# Fitting an antibody to a polar surface of carboxymuconolactone decarboxylase

A surface rich in acids, lysines and amides is comfortable in water, so a binder must compensate for the water it displaces. This site on carboxymuconolactone decarboxylase poses that problem: its helices and loops mix charged side chains and exposed backbone with a few nonpolar groups. The binder is an antibody Fv. Every structure here is computed, and every binding outcome is deduced from those models without measurement.

Target sequence: MSDKSEKGLPKHYVSIRERFEEYGSAISDLGRTVRENGPIDEKNSQLIQLAASAAIRSEGAVHSHGKQALQNGASPDEVYQTLLLLTSTIGFPNVAAAISWIDDLFED

Starting heavy and light chains: VH: QVQLVQSGAEVKKPGASVKVSCKAFGYIFTDTPMHWVRQAPGQGLEWVGWILPKNGATRYAQKFQGRVTMTRDTSISTAYMELSRLRSDDTAVYYCARESKEILGTLVSWGQGTMVTVSS VL: DIQMTQSPSSVSASVGDRVTIACQASQYIVRVLNWYQQRPGKAPQLLIYKASSLYSGVPSRFSGSGSGTDFTLTINSLQPEDFATYYCQQGYDYPWTFGGGTKLEIK

Co-folded model of the target and the binder:
């Protein structure tokens, strides 16, 4: 394993977890607790996080959650439908941006 | 160095079941999906399905639905594929293959294969 | 299901030749197309991922191209160790599917 998954993230984003170790650990523990203690499976958990990431316009989070959804059994149609469903909630421009970021996963 | 080591060859009669194991070395077993792919003698590659070792979730190709069960034991980093109600056309080499964490849709490490022969 | 059609099914070529193998998907798969080499009696090994990227350790005489539905594997300056069967595979949507294979015989 190399550092490729984190090389695409801004330096300050990665360093926040290193600079604030207790905070980073707490955030990780919270995420794990929420995912492991409920009826929503990992695929759908990632699709939900993908939708939230699109709403806040976080390109890195859209990439990450889209990829994780695919690796947890989501089809491309499910990933794109998750974004399309947001249109009446966050508007076409935000959906279009998120779609373009998901397209990155299938390109070079 | 990543390595997938599979159980030995099996000879079975029609109607029986077979369980093939795949032990993973050199990476975090729960980080990536484990796939199973088979190859009948002289034939091409056919995807059987996958298991997510983290939580045990599975997906099977439609033709195997109802006859295949994939499981894992994370304490020994081992994945299993069991195929029931065997027929002669299930004779094949069965491979486990690790999906890349970095590269979507890609099988980057393969086990050595397990020959399963189904004969009367 | 996405069907992968591979051609030719076999090819005979000499050491030093250039060989081109085609793979066509029945649906648009963007660039999620991989190539594997399988030597006789061995498991498949990844050569090319995402249509054109060489996997680690793969000689530069191998190259891949294509996008959408039409893809090509090219082997420049064939070597004796390239005698094998080659498979394309789409990883875009389930079930993942493979081409029928191309057996390369060196003569």
């Amino acid at each position: 394993m190399s550092d490729k998954s984190e090389k695409g993230l801004p330096k300050h984003y990665v360093s926040i977890r290193e600079r604030f170790e207790e905070y980073g650990s707490a955030i990780s523990d919270l995420g794990r607790t929420v995912r492991e203690n409920g009826p929503i499976d990992e695929k759908n958990s990632q699709l939900i996080q993908l939708a939230a990431s699109a709403a806040i316009r976080s390109e890195g989070a859209v990439h990450s959650h889209g990829k994780q959804a695919l690796q947890n059994g989501a089809s491309p149609d499910e990933v794109y439908q998750t974004l399309l469903l947001l249109t009446s909630t966050i508007g076409f421009p935000n959906v279009a941006a998120a779609i373009s970021w998901i397209d990155d996963l299938f390109e070079d | 160095q990543v390595q997938l080591v599979q159980s030995g060859a099996e000879v079975k009669k029609p109607g029986a079941s077979v369980k093939v194991s795949c032990k993973a070395f050199g990476y975090i077993f729960t980080d990536t999906p484990m796939h199973w792919v088979r190859q009948a003698p002289g034939q091409g590659l056919e995807w059987v399905g996958w298991i997510l070792p983290k939580n045990g979730a599975t997906r099977y190709a439609q033709k195997f639905q109802g006859r295949v069960t994939m499981t894992r034991d994370t304490s020994i980093s081992t994945a299993y594929m069991e195929l029931s109600r065997l027929r002669s056309d299930d004779t094949a080499v069965y491979y486990c293959a690790r999906e890349s964490k970095e590269i979507l849709g890609t099988l980057v490490s393969w086990g050595q294969g397990t020959m399963v022969t189904v004969s009367s | 299901d996405i069907q992968m059609t591979q051609s030719p099914s076999s090819v005979s070529a000499s050491v030093g030749d250039r060989v081109t193998i085609a793979c066509q998907a029945s649906q648009y798969i963007v660039r999620v197309l991989n190539w594997y080499q399988q030597r006789p009696g061995k498991a498949p090994q990844l050569l090319i991922y995402k249509a054109s990227s060489l996997y680690s350790g793969v000689p530069s005489r191998f190259s891949g191209s294509g996008s959408g539905t039409d893809f090509t594997l090219t082997i420049n300056s064939l070597q004796p160790e390239d005698f094998a069967t080659y498979y394309c595979q789409q990883g875009y949507d389930y079930p993942w599917t493979f081409g029928g294979g191309t057996k390369l015989e060196i003569k």

Residues are numbered sequentially along each chain, not by an antibody convention. Each design is made from the best one so far, the incumbent, and compared with it.

## Heavy-chain loops beside target Gln71

Q: What happens with glycine in place of heavy Ser100, in CDR-H3?

A: The edit is predicted to impair binding, and the start remains the incumbent. Serine hydrogen-bonds to target Gln71 through its backbone, whereas the glycine design cannot be placed reliably on the target. Glycine has the same backbone groups, so the cost may come from a more flexible loop.

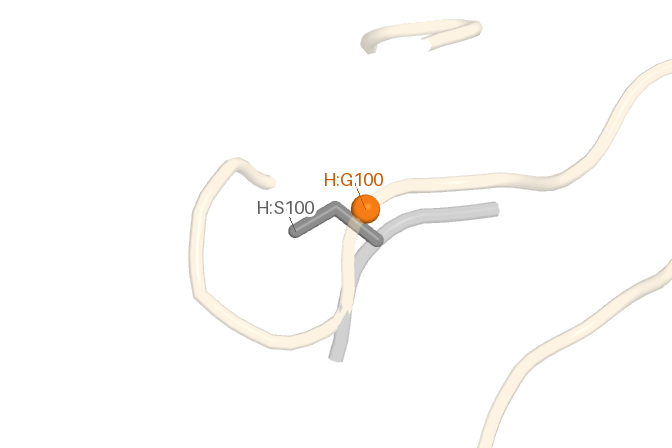
Glycine in place of heavy Ser100, with the old residue gray and the new orange; target residues, blue in close-ups, are too distant to appear. Here and below, any dashes link polar atoms that lie close in one sampled model; the text counts only contacts that most of the models share.

Q: How does isoleucine in place of heavy Pro33, in CDR-H1, fare?

A: Predicted affinity increases, and this design becomes the incumbent. Proline only grazes target Gln71. Isoleucine also brushes target Leu70 and Gly73, and heavy Lys54 gains a hydrogen bond to target Asn72. The branched side chain may fill space better, or removing proline may let the nearby loops settle.

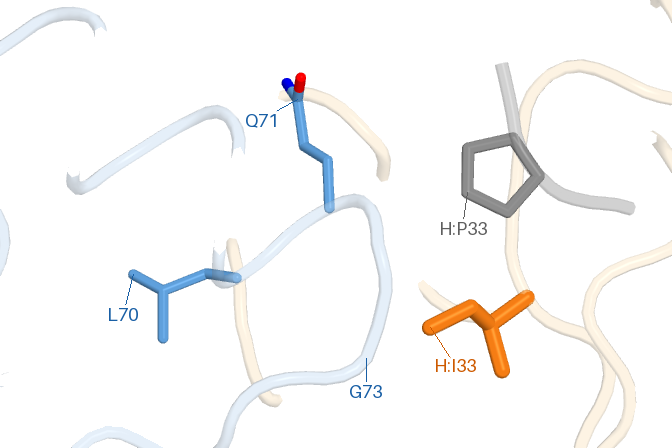
Isoleucine in place of heavy Pro33, with target Leu70, Gln71 and Gly73.

## Light-chain loops and the target's acidic patches

Q: What follows from phenylalanine in place of light Arg31, in CDR-L1, together with isoleucine in place of light Tyr92, in CDR-L3?

A: The design scores far below the incumbent and is dropped. In the incumbent, Arg31 forms a salt bridge with target Asp108, while Tyr92 lies against target Pro76, Asp77 and Tyr80 and shares a backbone hydrogen bond with Asp77. The edited antibody has no dependable modelled position. A charge and a packing ring go together, so neither edit alone can be blamed.

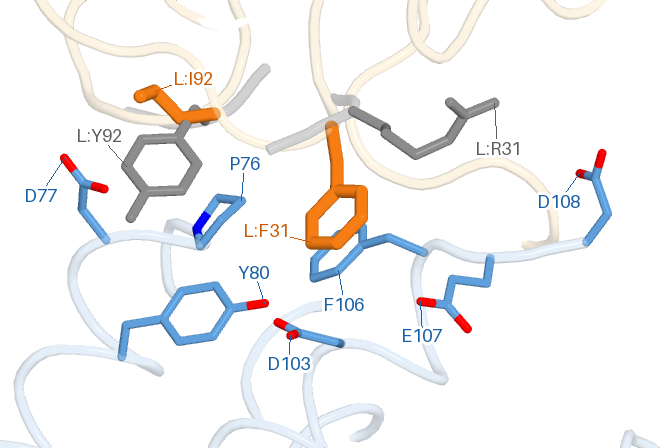
Phenylalanine in place of light Arg31 and isoleucine in place of light Tyr92, with target residues including Pro76, Tyr80, Phe106 and Asp108.

Q: What about histidine in place of light Arg31, with no other edit?

A: Predicted affinity decreases sharply, so arginine stays. The salt bridge to target Asp108 gives way to a complex too uncertain to interpret. Histidine is shorter and mostly neutral, which suggests that the target's acidic tail favors a long, positive side chain.

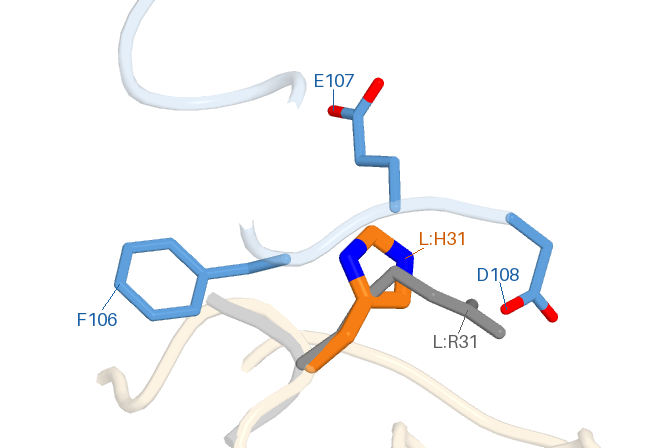
Histidine in place of light Arg31, with target Phe106, Glu107 and Asp108.

Q: How does asparagine in place of light Tyr94, in CDR-L3, compare?

A: The predicted effect is strongly negative, and tyrosine is kept. Tyrosine rests on target Ser75, but asparagine makes no lasting contact. Heavy Arg59 loses its salt bridge to target Glu78, and light Val32 leaves target Pro76. Light Val30 moves from target Tyr80 to Phe106 and Glu107, and light Lys50 gains a hydrogen bond to the backbone of target Asp108. The ring may therefore help seat the whole antibody.

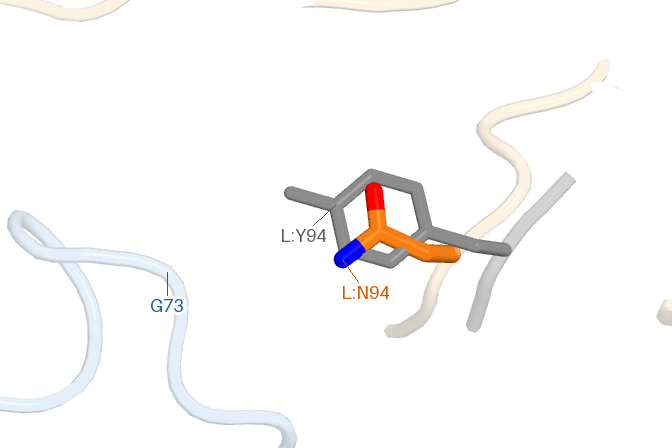
Asparagine in place of light Tyr94, with target Gly73 and the old binder overlaid on the new pose.

Q: What does serine in place of light Asp93, in the same loop, do?

A: It is predicted to improve binding and is carried forward. Aspartate hydrogen-bonds to target Ser75 but presses against target Asp77, another negative charge. Serine hydrogen-bonds to Asp77 instead, probably turning a repulsion into a favorable polar contact.

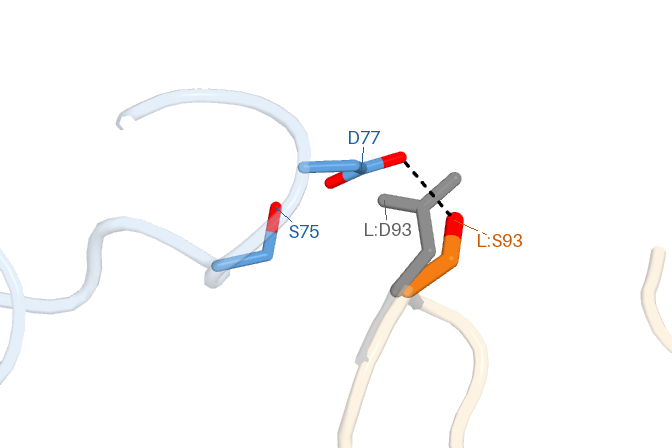
Serine in place of light Asp93, with target Ser75 and Asp77.

## The periphery and the target's Asn72 to Tyr80 stretch

Q: What is the effect of threonine in place of heavy Ile28, in CDR-H1?

A: Predicted affinity is essentially unchanged, and the incumbent stands. Neither residue stays in touch with the target, which may explain why added polarity matters little.

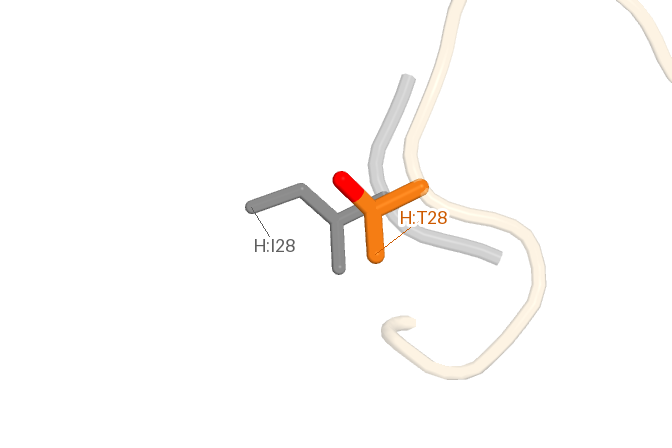
Threonine in place of heavy Ile28, with no target residue near enough to draw.

Q: How does arginine in place of light Tyr92 fare?

A: It is predicted to impair binding greatly and is discarded. Arginine keeps the backbone hydrogen bond and packing with target Asp77 and adds a salt bridge to it, but loses target Pro76 and Tyr80. Light Ser93 now rests against Asp77 without a hydrogen bond, and light Arg31 loses its bond to the backbone of target Phe106, although heavy Asn55 gains one to target Glu42. Charge pairing apparently cannot replace the ring's broad nonpolar contact.

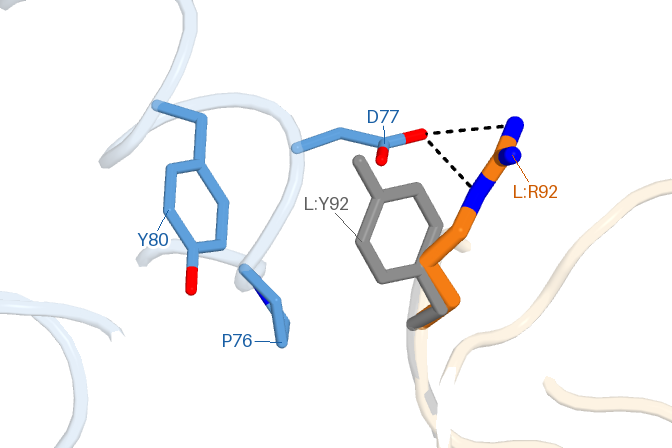
Arginine in place of light Tyr92, with target Pro76, Asp77 and Tyr80.

Q: What happens with isoleucine in place of heavy Leu52, in CDR-H2?

A: The design scores about level with the incumbent, so leucine remains. Both isomers sit against target Asn72. Heavy Lys54 loses its hydrogen bond to that residue, at no evident cost.

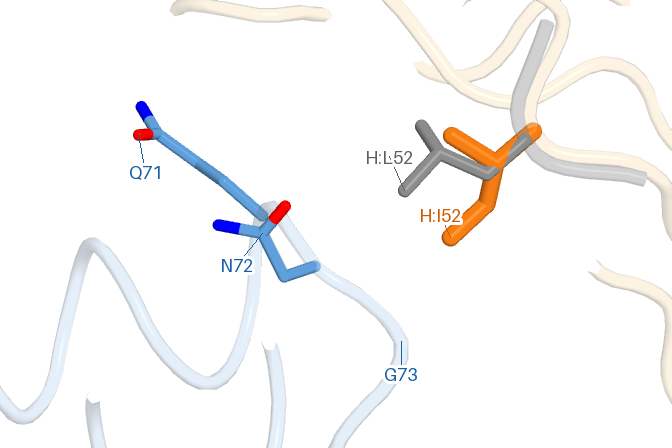
Isoleucine in place of heavy Leu52, with target Gln71, Asn72 and Gly73.

Q: What comes of tyrosine in place of heavy Trp50, in CDR-H2, plus valine in place of heavy Gly105, in CDR-H3?

A: This design scores above the incumbent and replaces it. Tyrosine retains tryptophan's contact with target Gly73 and adds a hydrogen bond to its backbone. Valine reaches target Pro76, where glycine has no stable contact. Light Arg31 also gains packing against target Phe106, while light Lys50 loses a hydrogen bond to the backbone of target Leu105. A hydroxyl suits exposed backbone and valine suits a proline ring, but either edit or both could account for the gain.

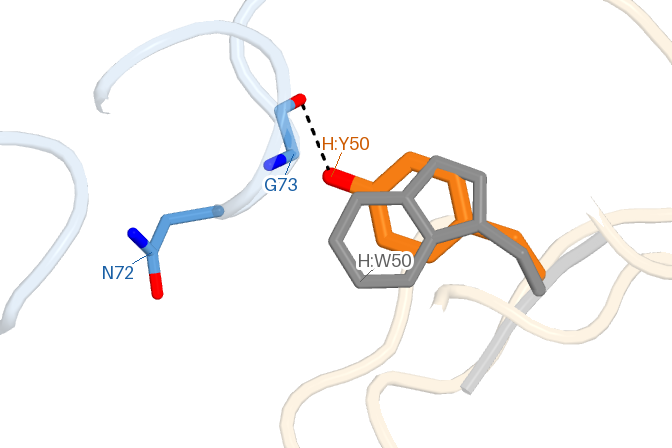
Tyrosine in place of heavy Trp50, with target Asn72 and Gly73.

## Along the target's Lys67 to Asn72 helix

Q: How does asparagine in place of heavy Leu104, in CDR-H3, compare?

A: The predicted effect is neutral, and the edit is not kept. Leucine leans on target Lys67 and Leu70. Asparagine still touches Leu70 and hydrogen-bonds to Lys67, as the backbone of heavy Glu102 now does too. Polar contacts seem to offset the lost packing.

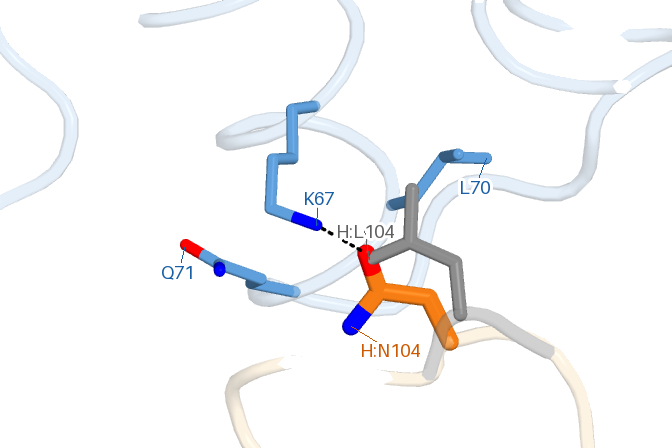
Asparagine in place of heavy Leu104, with target Lys67, Leu70 and Gln71.

Q: With heavy Tyr50 and Val105 present, what does isoleucine in place of heavy Leu52 do?

A: Predicted binding holds steady, and leucine again stays. Either side chain meets target Asn72, so the position of the branch appears unimportant in both settings.

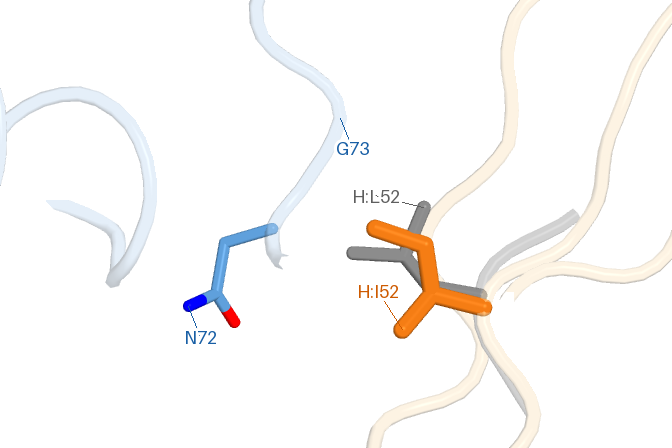
Isoleucine in place of heavy Leu52, with target Asn72 and Gly73.

Q: What follows from glutamate in place of heavy Lys101, in CDR-H3, with phenylalanine in place of light Tyr92?

A: The pair scores about the same as the incumbent and is not adopted. Glutamate keeps the backbone hydrogen bond to target Gln71 despite the reversed charge. Phenylalanine preserves tyrosine's contacts with target Pro76, Asp77 and Tyr80, suggesting that the hydroxyl is dispensable. Heavy Asp31 gains a salt bridge to target Lys7, with no net benefit apparent.

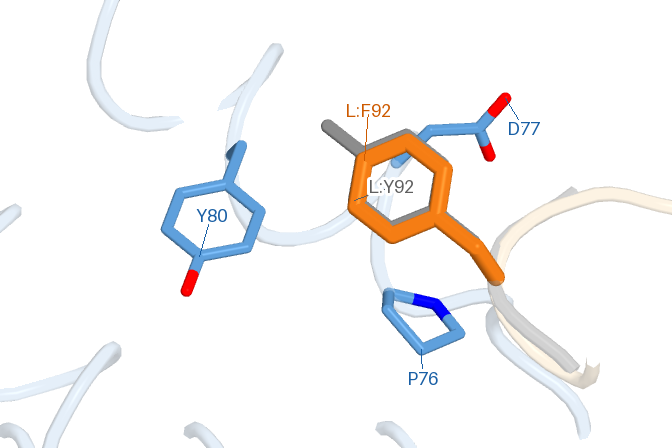
Phenylalanine in place of light Tyr92, with target Pro76, Asp77 and Tyr80.

## The target's C-terminal tail

Q: What is the effect of leucine in place of light Lys50, in CDR-L2?

A: Predicted affinity hardly moves, and lysine is retained. Leucine keeps the contact with target Phe106 but cannot make lysine's hydrogen bond to the backbone of target Glu107. Heavy Leu104 also slips off target Leu70. Nonpolar contact with the ring may be enough at this position.

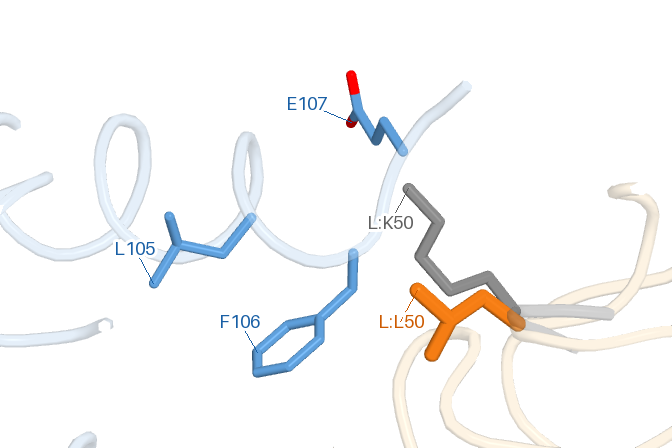
Leucine in place of light Lys50, with target Leu105, Phe106 and Glu107.

Q: How does lysine in place of light Arg31 fare?

A: It roughly ties with the incumbent, which stays. Arginine here lies against target Phe106 and hydrogen-bonds to its backbone, whereas lysine forms a salt bridge with target Asp108. Set beside the earlier histidine and phenylalanine designs, this suggests that charge and reach matter more than the exact partner.

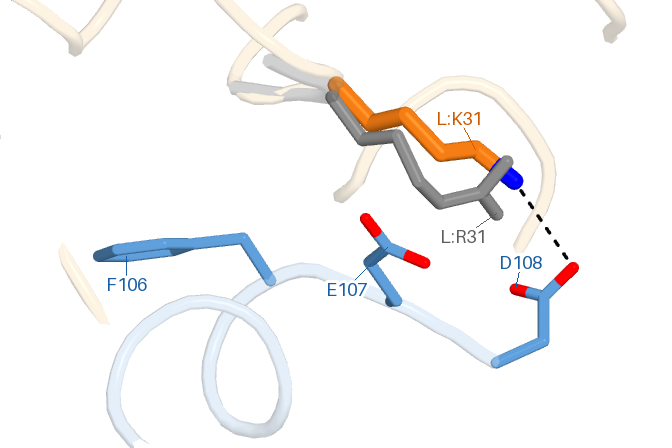
Lysine in place of light Arg31, with target Phe106, Glu107 and Asp108.

## CDR-H1, CDR-L3 and CDR-H3

Q: What happens with asparagine in place of heavy Asp31, in CDR-H1, alongside phenylalanine in place of light Tyr92?

A: No clear change in binding is predicted, and neither edit is carried forward. Heavy position 31 has no persistent target contact with either residue. Phenylalanine again covers target Pro76, Asp77 and Tyr80 and keeps the backbone hydrogen bond, supporting the idea that the ring is what counts.

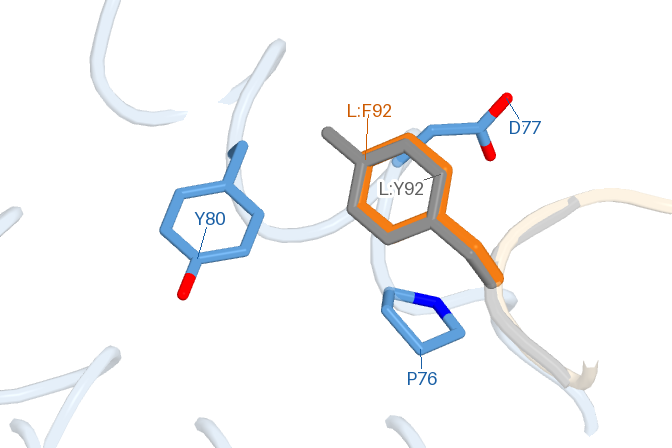
Phenylalanine in place of light Tyr92, beside target Pro76, Asp77 and Tyr80.

Q: What does glutamine in place of heavy Lys101 do?

A: Its predicted effect is negligible, so the incumbent holds. Both residues hydrogen-bond to target Gln71 through their backbone, which probably explains why positive, neutral and negative side chains are all tolerated.

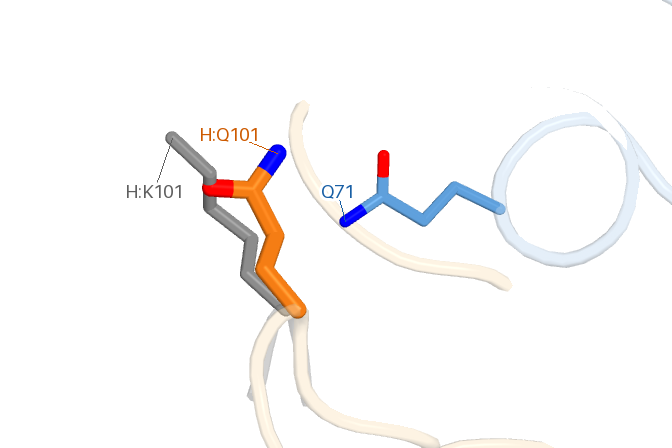
Glutamine in place of heavy Lys101, with target Gln71.

## The whole interface

The best design has isoleucine in place of heavy Pro33, tyrosine in place of heavy Trp50, valine in place of heavy Gly105 and serine in place of light Asp93. It scores far above the start in predicted binding, and its interface is modelled with confidence.

Its sequences: VH: QVQLVQSGAEVKKPGASVKVSCKAFGYIFTDTIMHWVRQAPGQGLEWVGYILPKNGATRYAQKFQGRVTMTRDTSISTAYMELSRLRSDDTAVYYCARESKEILVTLVSWGQGTMVTVSS VL: DIQMTQSPSSVSASVGDRVTIACQASQYIVRVLNWYQQRPGKAPQLLIYKASSLYSGVPSRFSGSGSGTDFTLTINSLQPEDFATYYCQQGYSYPWTFGGGTKLEIK

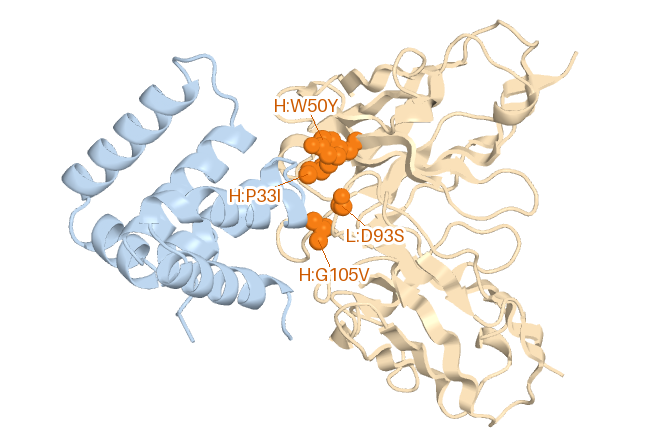
The whole complex, with the target pale blue, the binder pale orange and side chains that differ from the start as orange spheres.

On the light chain, the predictions favor an aromatic ring at position 92 against target Pro76 and Tyr80, and tyrosine at 94 against target Ser75. Between them, they prefer a small, neutral hydrogen-bond donor facing target Asp77. Light position 31 does best with arginine or lysine near the acidic tail.

On the heavy chain, they favor isoleucine at 33 beside target Gln71 and, as a pair, tyrosine at 50 on target Gly73 with valine at 105 on target Pro76. Heavy positions 28, 31, 52, 101 and 104 and light position 50 accept the alternatives tried.

The predictions argue against glycine at heavy 100, an acid at light 93, loss of the positive charge at light 31 and loss of the ring at light 92 or 94, even when a new salt bridge comes in exchange.